User: The target is the cytosolic fatty-acid binding proteins domain-containing protein from Diploscapter pachys.

Target sequence: MSPIDQFLGKWQLETHDNFENYMKELDVGIITRKGALASMALKPTLEISQKGDKYEFASKSTFKNSAIQFHLGEEFDEVALDGRNVKTKIVLEGDKLVQTQAHTKEGEKDTVLTRWVEGGNKLILIWKCGSVQSTWTFTKI

Starting nanobody, numbered sequentially along the chain: EVQLVESGGGLVQAGGSLRLSCVASGILTDDQIMAWYRQPPGNERDWVATIVGKIRLDADSVKGRFTVSRDNAKNTLYLQMNSLEPEDTATYYCWDFNKKIWGQGTLVTVSS

A model of the two together, with the target as the first chain:
């Protein structure tokens, strides 16, 4: 049984911390930042699923619906939530999913998203850009 | 095709109150993210308040003094401004985040 199996299912955002400062670190403009925060207040959902040897993250919110499909350890192109075009790789490190987003345009920054599950029903997501960090907490639904 | 029209601005003494209106030419629904922004003279546009559904978010500078609301039956967004200060002097803009449209603005001048 793979450690990634604990992530499968539907998750609803319950709390978030410091995400506006994370967005500021990525030079997201004020209009987009305030729209994103408003959308997060409506408690968007994340569905993590497996289709064959691929995994899918599907996010649904009033701000943006998106989905990414990937194989663990293989680089792919992603448009990050903040709008950067990035080269992304998602790996399983122990019981954590680590998503690295490498910038593709000069002057942009790299980011790391780390996810893990606590007690079978809580998913923690850490967004990190340099020294700035944001924490999102989801509850399994 | 969709337009936002602000009204209710004017000259007011410090400590006074104004209510701004923003009438949308299209239908407003609770899942739209609507906001007020303001641009003080010589400065950048700054966020004031946002409403989506029943959730209201306010800038710290206006918390407790300004209240954003909407009446979907009238396709109208409101900003109730109380305890106005000279620093509130600005052109106030209505913003529909989903449709990415601005109103033309309404000027508020607060005199000391």
């Amino acid at each position: 049984m793979s450690p990634i199996d604990q992530f499968l299912g539907k998750w609803q955002l319950e709390t978030h911390d410091n995400f506006e400062n994370y967005m500021k670190e990525l030079d997201v403009g004020i209009i987009t930042r305030k729209g994103a925060l408003a959308s997060m207040a409506l408690k968007p959902t994340l569905e993590i699923s497996q289709k064959g040897d691929k995994y899918e993250f599907a996010s649904k919110s009033t701000f943006k619906n998106s989905a990414i499909q990937f194989h663990l350890g293989e680089e792919f192109d992603e448009v990050a939530l903040d709008g950067r075009n990035v080269k992304t790789k998602i790996v399983l490190e122990g019981d954590k999913l680590v998503q690295t987003q490498a910038h593709t345009k000069e002057g942009e920054k790299d980011t790391v998203l780390t996810r893990w599950v606590e007690g079978g029903n809580k998913l923690i997501l850490i967004w990190k850009c340099g020294s700035v960090q944001s924490t999102w907490t989801f509850t399994k639904i | 095709e969709v337009q936002l029209v602000e009204s209710g601005g004017g000259l007011v003494q410090a400590g006074g109150s104004l209510r701004l209106s923003c009438v949308a030419s299209g239908i407003l629904t609770d899942d739209q993210i609507m906001a007020w922004y303001r641009q003080p003279p010589g400065n950048e546009r700054d966020w004031v308040a946002t409403i989506v559904g029943k959730i209201r978010l306010d800038a710290d500078s206006v918390k407790g003094r300004f209240t954003v609301s909407r009446d979907n039956a009238k396709n109208t967004l409101y900003l109730q401004m109380n305890s106005l200060e000279p620093e509130d002097t600005a052109t106030y803009y209505c913003w529909d985040f989903n449709k990415k449209i601005w109103g033309q603005g309404t000027l508020v001048t607060v005199s000391s």

Model: All structures and effects discussed here are model predictions, untested by experiment.

User: The starting nanobody is the template, meaning the best design so far. The first candidate changes its threonine 50 to valine in CDR2 and tryptophan 95 to leucine in CDR3. Thr50 grazes the target's Ala38, and Trp95 rests on its Ile31. Does this raise, lower or preserve binding?

Model: It lowers predicted binding sharply, leaving no reliable pose. Leucine may cover Ile31 less well than the broad tryptophan ring, but the two mutations' effects cannot be separated.

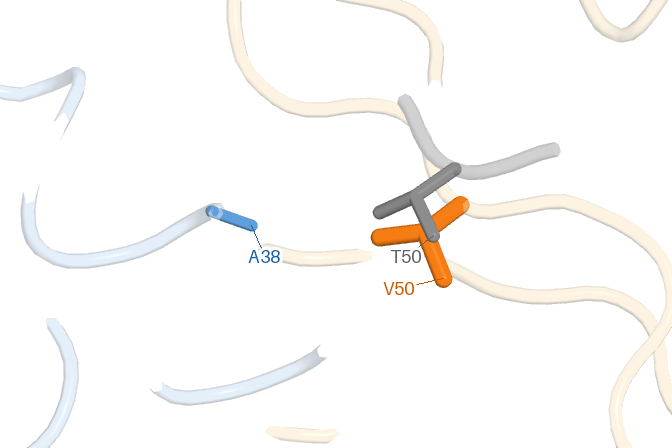
Threonine 50 to valine beside target Ala38, with the old side chain gray, the new one orange and the target blue. These views use one predicted model apiece and draw its polar contacts as dashes; only those that persist from model to model count as bonds in the text.

User: The binder's Ile55, in CDR2, touches target Ala41. Is a candidate with isoleucine 55 to asparagine worse at binding the target than the template?

Model: Yes, it is predicted to be far worse, and its placement becomes uncertain. A polar amide probably suits the methyl group of Ala41 poorly.

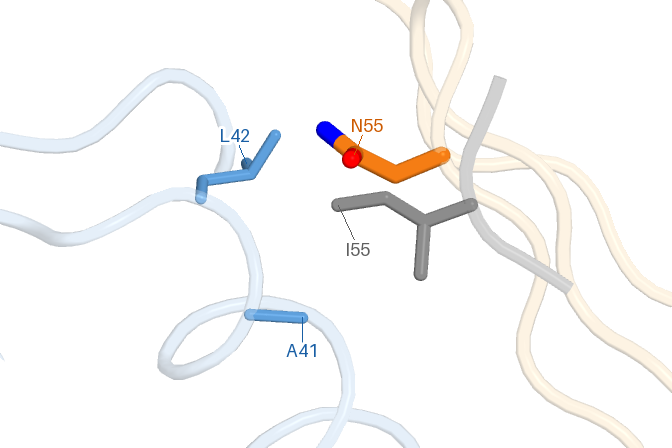
Isoleucine 55 to asparagine, with target Ala41 and Leu42.

User: Leu57, also in CDR2, lies against target Ala38. Good or bad for binding: leucine 57 to tyrosine?

Model: Very bad, by prediction, with no dependable bound arrangement. The rigid ring may be too bulky this close to the target's helix.

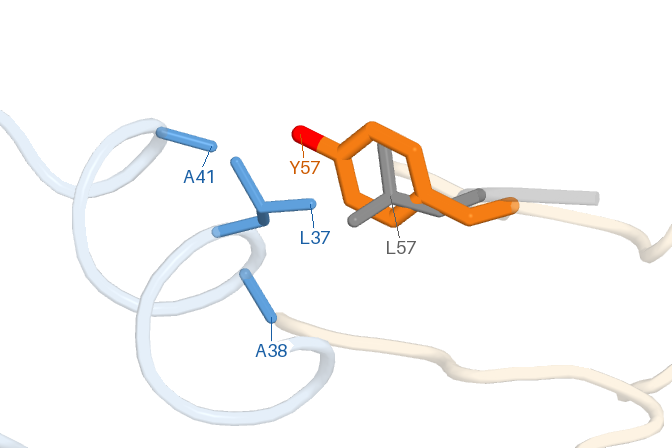
Leucine 57 to tyrosine, with target Leu37, Ala38 and Ala41.

User: Would isoleucine 55 to leucine plus leucine 57 to alanine help or hurt the interaction? The original residues meet target Ala41 and Ala38, respectively.

Model: The pair is predicted to hurt badly, and no contacts can be trusted. One mutation moves a branch point and the other removes three carbons, so either could spoil the fit.

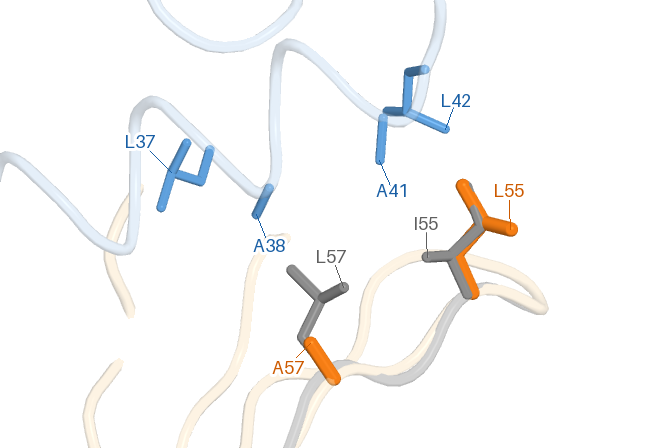
Isoleucine 55 to leucine and leucine 57 to alanine, overlaid on the template's pose near target Leu37, Ala38, Ala41 and Leu42.

User: Does leucine 57 to alanine alone, at that contact with target Ala38, strengthen the binder's hold?

Model: No, modelled binding gets much weaker, with no settled pose. This mutation is damaging by itself, probably because alanine cannot reach the helix. The effect of leucine at 55 remains unknown.

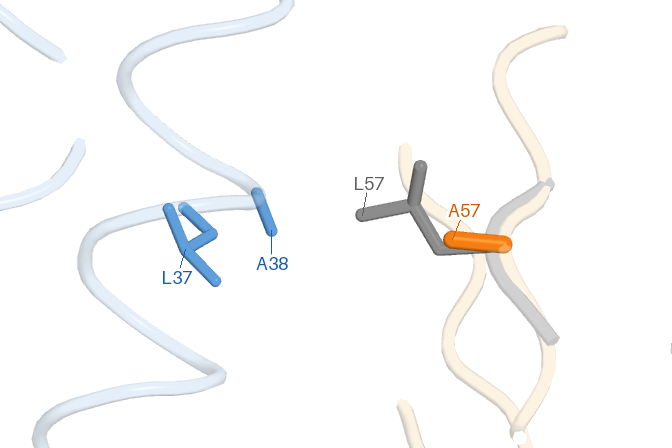
Leucine 57 to alanine, overlaid on the template's pose near target Leu37 and Ala38.

User: Back at the binder residue facing target Ala41, is isoleucine 55 to methionine worse for binding than the template?

Model: Yes, far worse in the prediction, which cannot place the binder reliably. Methionine is hydrophobic too, so shape seems to matter: its longer, flexible chain may fit poorly here.

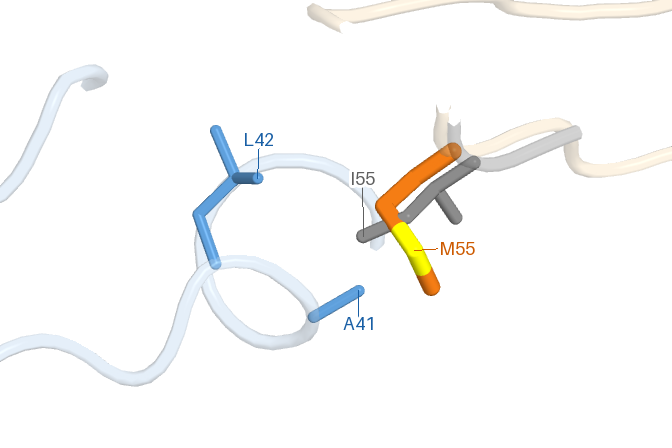
Isoleucine 55 to methionine, with target Ala41 and Leu42.

User: Ile33 in CDR1 sits against target Ala38, which Thr50 only brushes. Indicate whether isoleucine 33 to serine with threonine 50 to aspartate raises, lowers or preserves binding.

Model: It greatly lowers computed binding, and no clear pose emerges. Losing a hydrophobic contact or bringing a charge against a nonpolar surface could each be costly, so neither takes the blame alone.

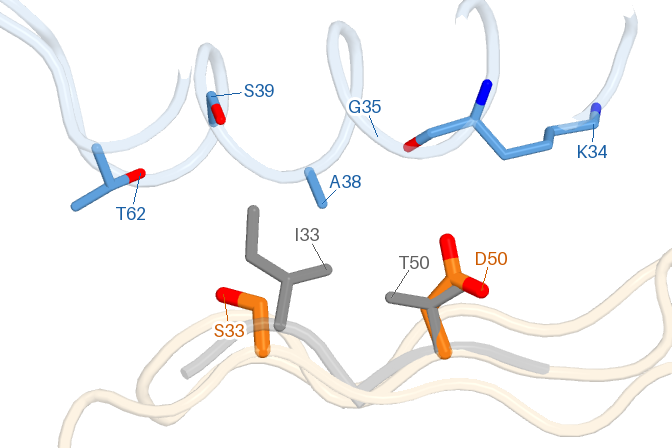
Isoleucine 33 to serine and threonine 50 to aspartate, overlaid on the template's pose near target Lys34, Gly35, Ala38, Ser39 and Thr62.

User: Phe97 in CDR3 contacts target Ile31, Gly35 and Phe63. Is the phenylalanine 97 to serine candidate worse at binding than the template?

Model: Yes, it is expected to be much worse, and its docking is unresolved. Glycine has no side chain, so Gly35 likely offers a flat spot that a ring covers and little serine cannot.

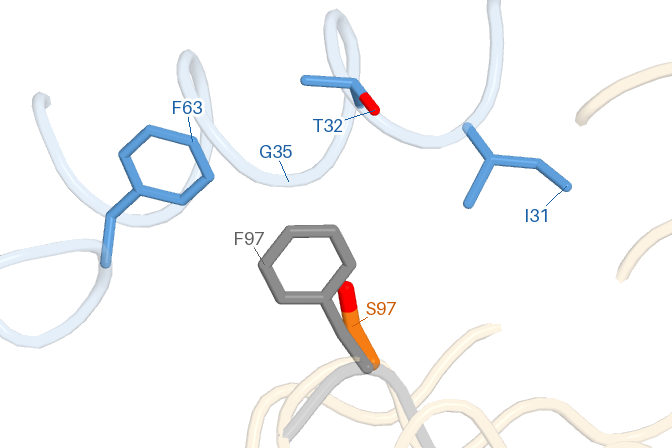
Phenylalanine 97 to serine, overlaid on the template's pose near target Ile31, Thr32, Gly35 and Phe63.

User: Good or bad for binding: isoleucine 55 to valine with phenylalanine 97 to histidine? Ile55 meets target Ala41, while Phe97 spans target Ile31, Gly35 and Phe63.

Model: Good, according to the prediction, and this candidate becomes the template. Both new residues keep those contacts. Valine retains isoleucine's branching near the backbone, and histidine remains a flat ring, which may preserve the fit. The contacts do not explain the gain or show which mutation supplies it.

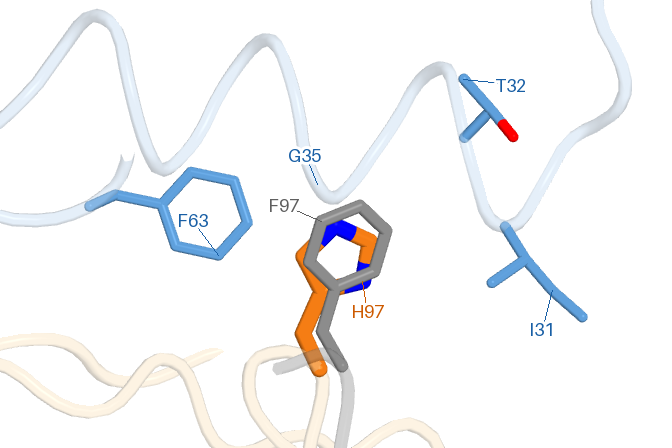
Phenylalanine 97 to histidine, with target Ile31, Thr32, Gly35 and Phe63.

User: With His97 now against target Ile31, Gly35 and Phe63, would histidine 97 to asparagine help or hurt?

Model: It would hurt predicted binding severely, leaving the pose in doubt. Asparagine can mimic some of histidine's hydrogen bonding, so the ring itself appears to be what counts.

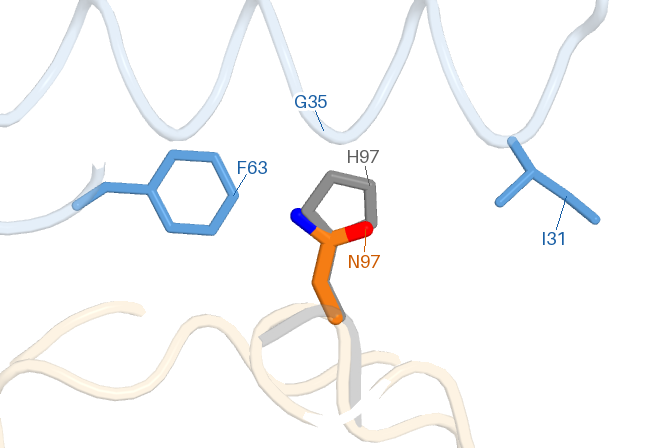
Histidine 97 to asparagine, overlaid on the template's pose near target Ile31, Gly35 and Phe63.

User: In this template, Ile33 touches target Ala38, Ser39 and Phe63. Does isoleucine 33 to methionine strengthen the binder's hold?

Model: Yes, it strengthens modelled binding and is carried forward. Met33 keeps Ala38 and Phe63 and trades Ser39 for Gly35. Elsewhere, the binder's Val55 gains target Leu42, while its Val52 loses Ala38. The flexible chain may settle better between the target's helix and the loop bearing Phe63.

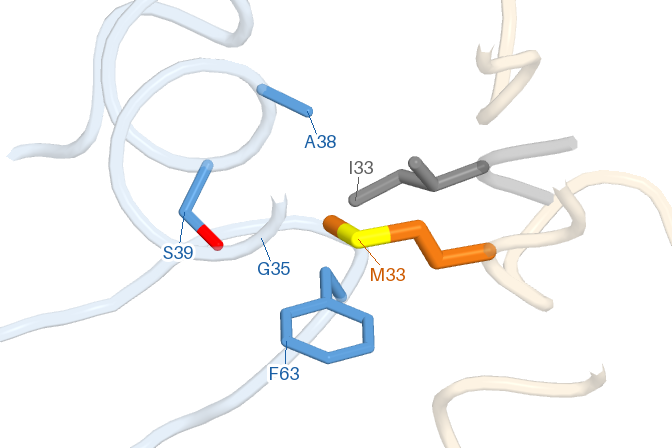
Isoleucine 33 to methionine, with target Gly35, Ala38, Ser39 and Phe63.

User: The binder's Leu57 still rests on target Ala38. Is the leucine 57 to methionine candidate worse at binding than the template?

Model: No, they are predicted to be comparable, so leucine stays. Methionine keeps Ala38 and adds target Leu37 without evident benefit. A medium-sized aliphatic chain seems sufficient here.

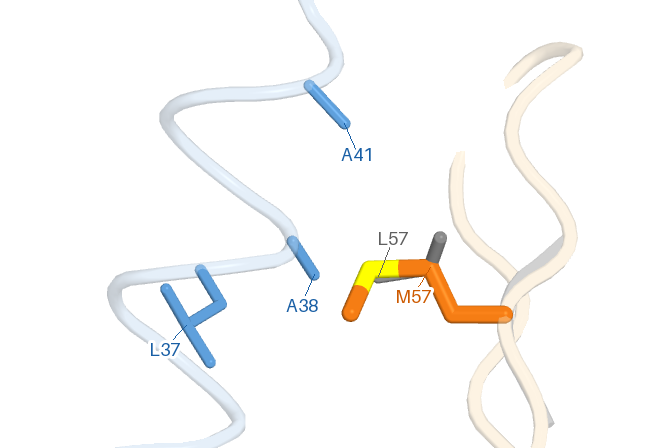
Leucine 57 to methionine, with target Leu37, Ala38 and Ala41.

User: Asp31 in CDR1 lies against Thr62 in a target loop. Indicate whether aspartate 31 to serine raises, lowers or preserves binding.

Model: It raises predicted binding, and Ser31 joins the template. Serine only skims target Thr62 and Phe63, so tighter packing is an unlikely cause. Removing a charge may make it cheaper to displace water beside that loop.

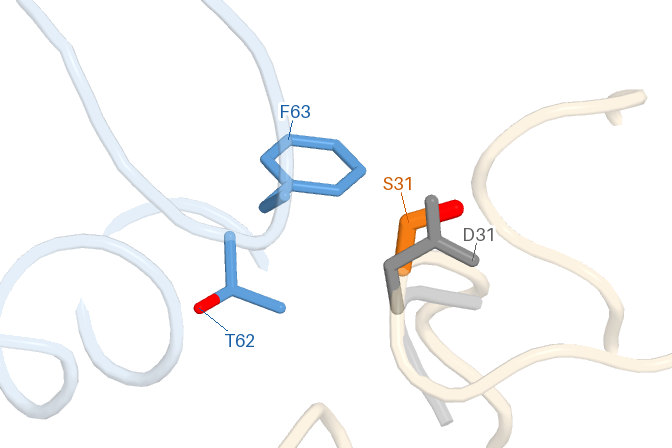
Aspartate 31 to serine, with target Thr62 and Phe63.

User: The binder's Val55 contacts target Ala41 and Leu42. Is valine 55 to phenylalanine worse for binding the target than the template?

Model: Yes, it is computed to be worse. Phe55 keeps Leu42 but loses Ala41, and the binder's Val52 parts from target Phe63. The large ring may nudge CDR2 out of position.

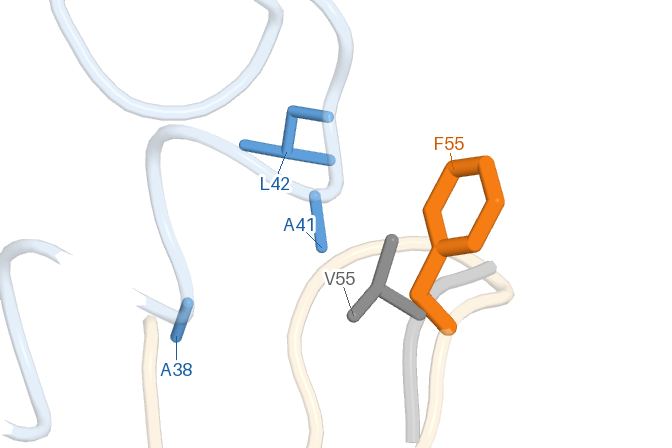
Valine 55 to phenylalanine, with target Ala38, Ala41 and Leu42.

User: Good or bad for binding: valine 55 to alanine, at the same contacts with target Ala41 and Leu42?

Model: Neither, in the prediction, so valine stays. Alanine keeps both contacts, while the binder's Thr50 and Val52 pick up target Ala38 and its Leu57 reaches target Leu37. Closer packing by these neighbors may offset the smaller side chain.

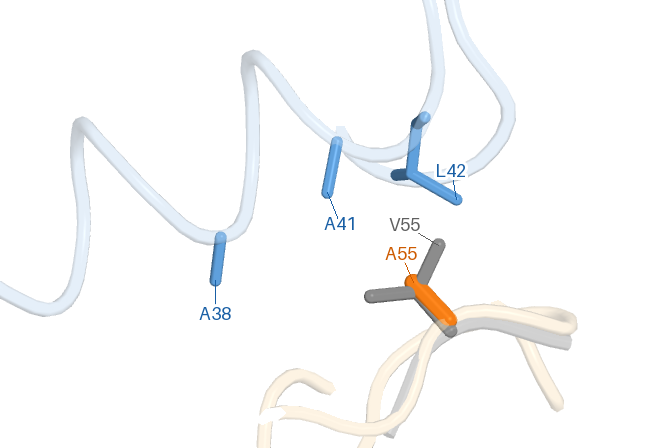
Valine 55 to alanine, with target Ala38, Ala41 and Leu42.

User: Val52 in CDR2 touches target Leu42 and Phe63. Would valine 52 to phenylalanine help or hurt the interaction?

Model: It is expected to hurt a great deal. Phe52 retains both partners, but the binder's Met33 loses its current contact with target Ser39, and Leu57 loses target Ala41. The extra bulk probably props the surfaces apart.

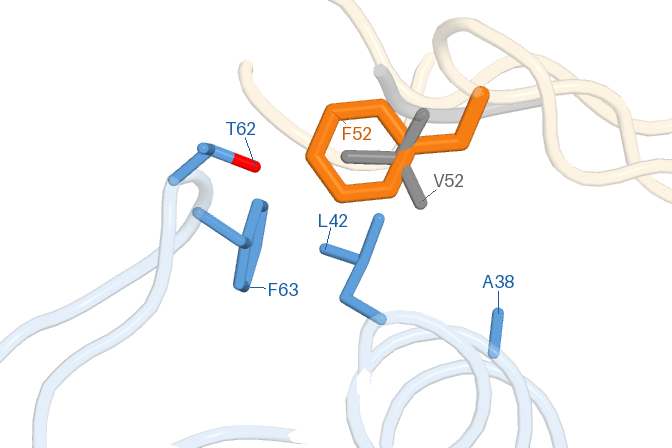
Valine 52 to phenylalanine, with target Ala38, Leu42, Thr62 and Phe63.

User: The binder's His97 now lies on target Ile31 and Gly35. Does histidine 97 to tyrosine strengthen the hold?

Model: No, predicted binding stays roughly where it was, and histidine remains. Tyrosine touches both residues, hydrogen-bonds to their backbone and reaches target Phe63, while the binder's Ser31 settles against target Thr62. The cost of stripping water from the hydroxyl may cancel these gains.

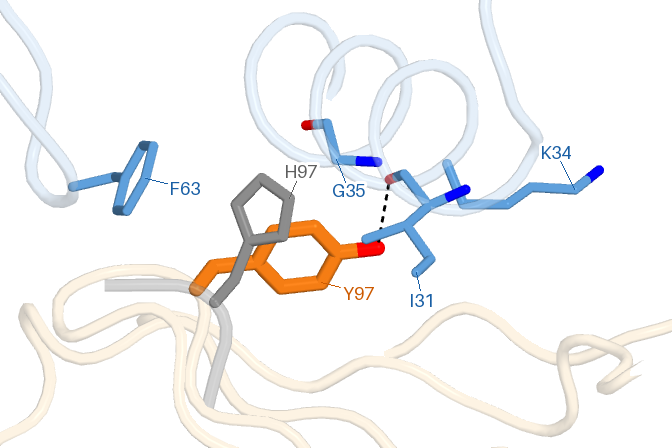
Histidine 97 to tyrosine, with target Ile31, Lys34, Gly35 and Phe63.

User: Which design is best overall?

Model: The best carries aspartate 31 to serine, isoleucine 33 to methionine, isoleucine 55 to valine and phenylalanine 97 to histidine. It is predicted to bind far better than the starting nanobody, with a confidently modelled interface.

Its sequence: EVQLVESGGGLVQAGGSLRLSCVASGILTDSQMMAWYRQPPGNERDWVATIVGKVRLDADSVKGRFTVSRDNAKNTLYLQMNSLEPEDTATYYCWDHNKKIWGQGTLVTVSS

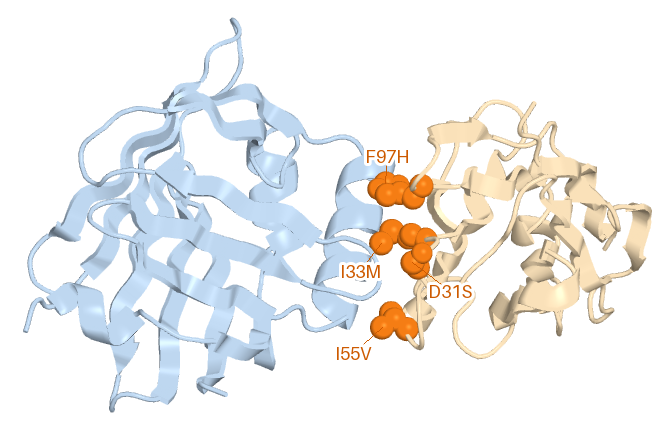
The final complex, with the target pale blue, the binder pale orange and the mutated side chains as orange spheres.

User: What does this target want from a binder?

Model: The predictions favor a closely fitted, mostly nonpolar surface over the target's helical stretch from Ile30 to Leu42 and the nearby Phe63.

On the binder, they favor a ring at 97 over target Ile31 and Gly35, with histidine and tyrosine about equal. Methionine is preferred to isoleucine at 33, spanning helix and loop, and neutral serine to aspartate at 31. In CDR2, they favor valine at 52, valine or alanine at 55, and leucine or methionine at 57.

The binder's Trp95 and framework residues Tyr37 and Trp102 gather around target Ile31, while Trp47 meets target Ile30 and Lys34, and Asn98 touches target Phe63. None is mutated alone, so their importance is inferred from contacts.

The predictions argue against serine or asparagine at 97, aromatic bulk at 52, 55 or 57, a long or polar chain at 55, and alanine at 57. They also disfavor both double mutations involving Thr50. Added contacts alone do not ensure better predicted binding, and matching each side chain to the available space seems to matter more.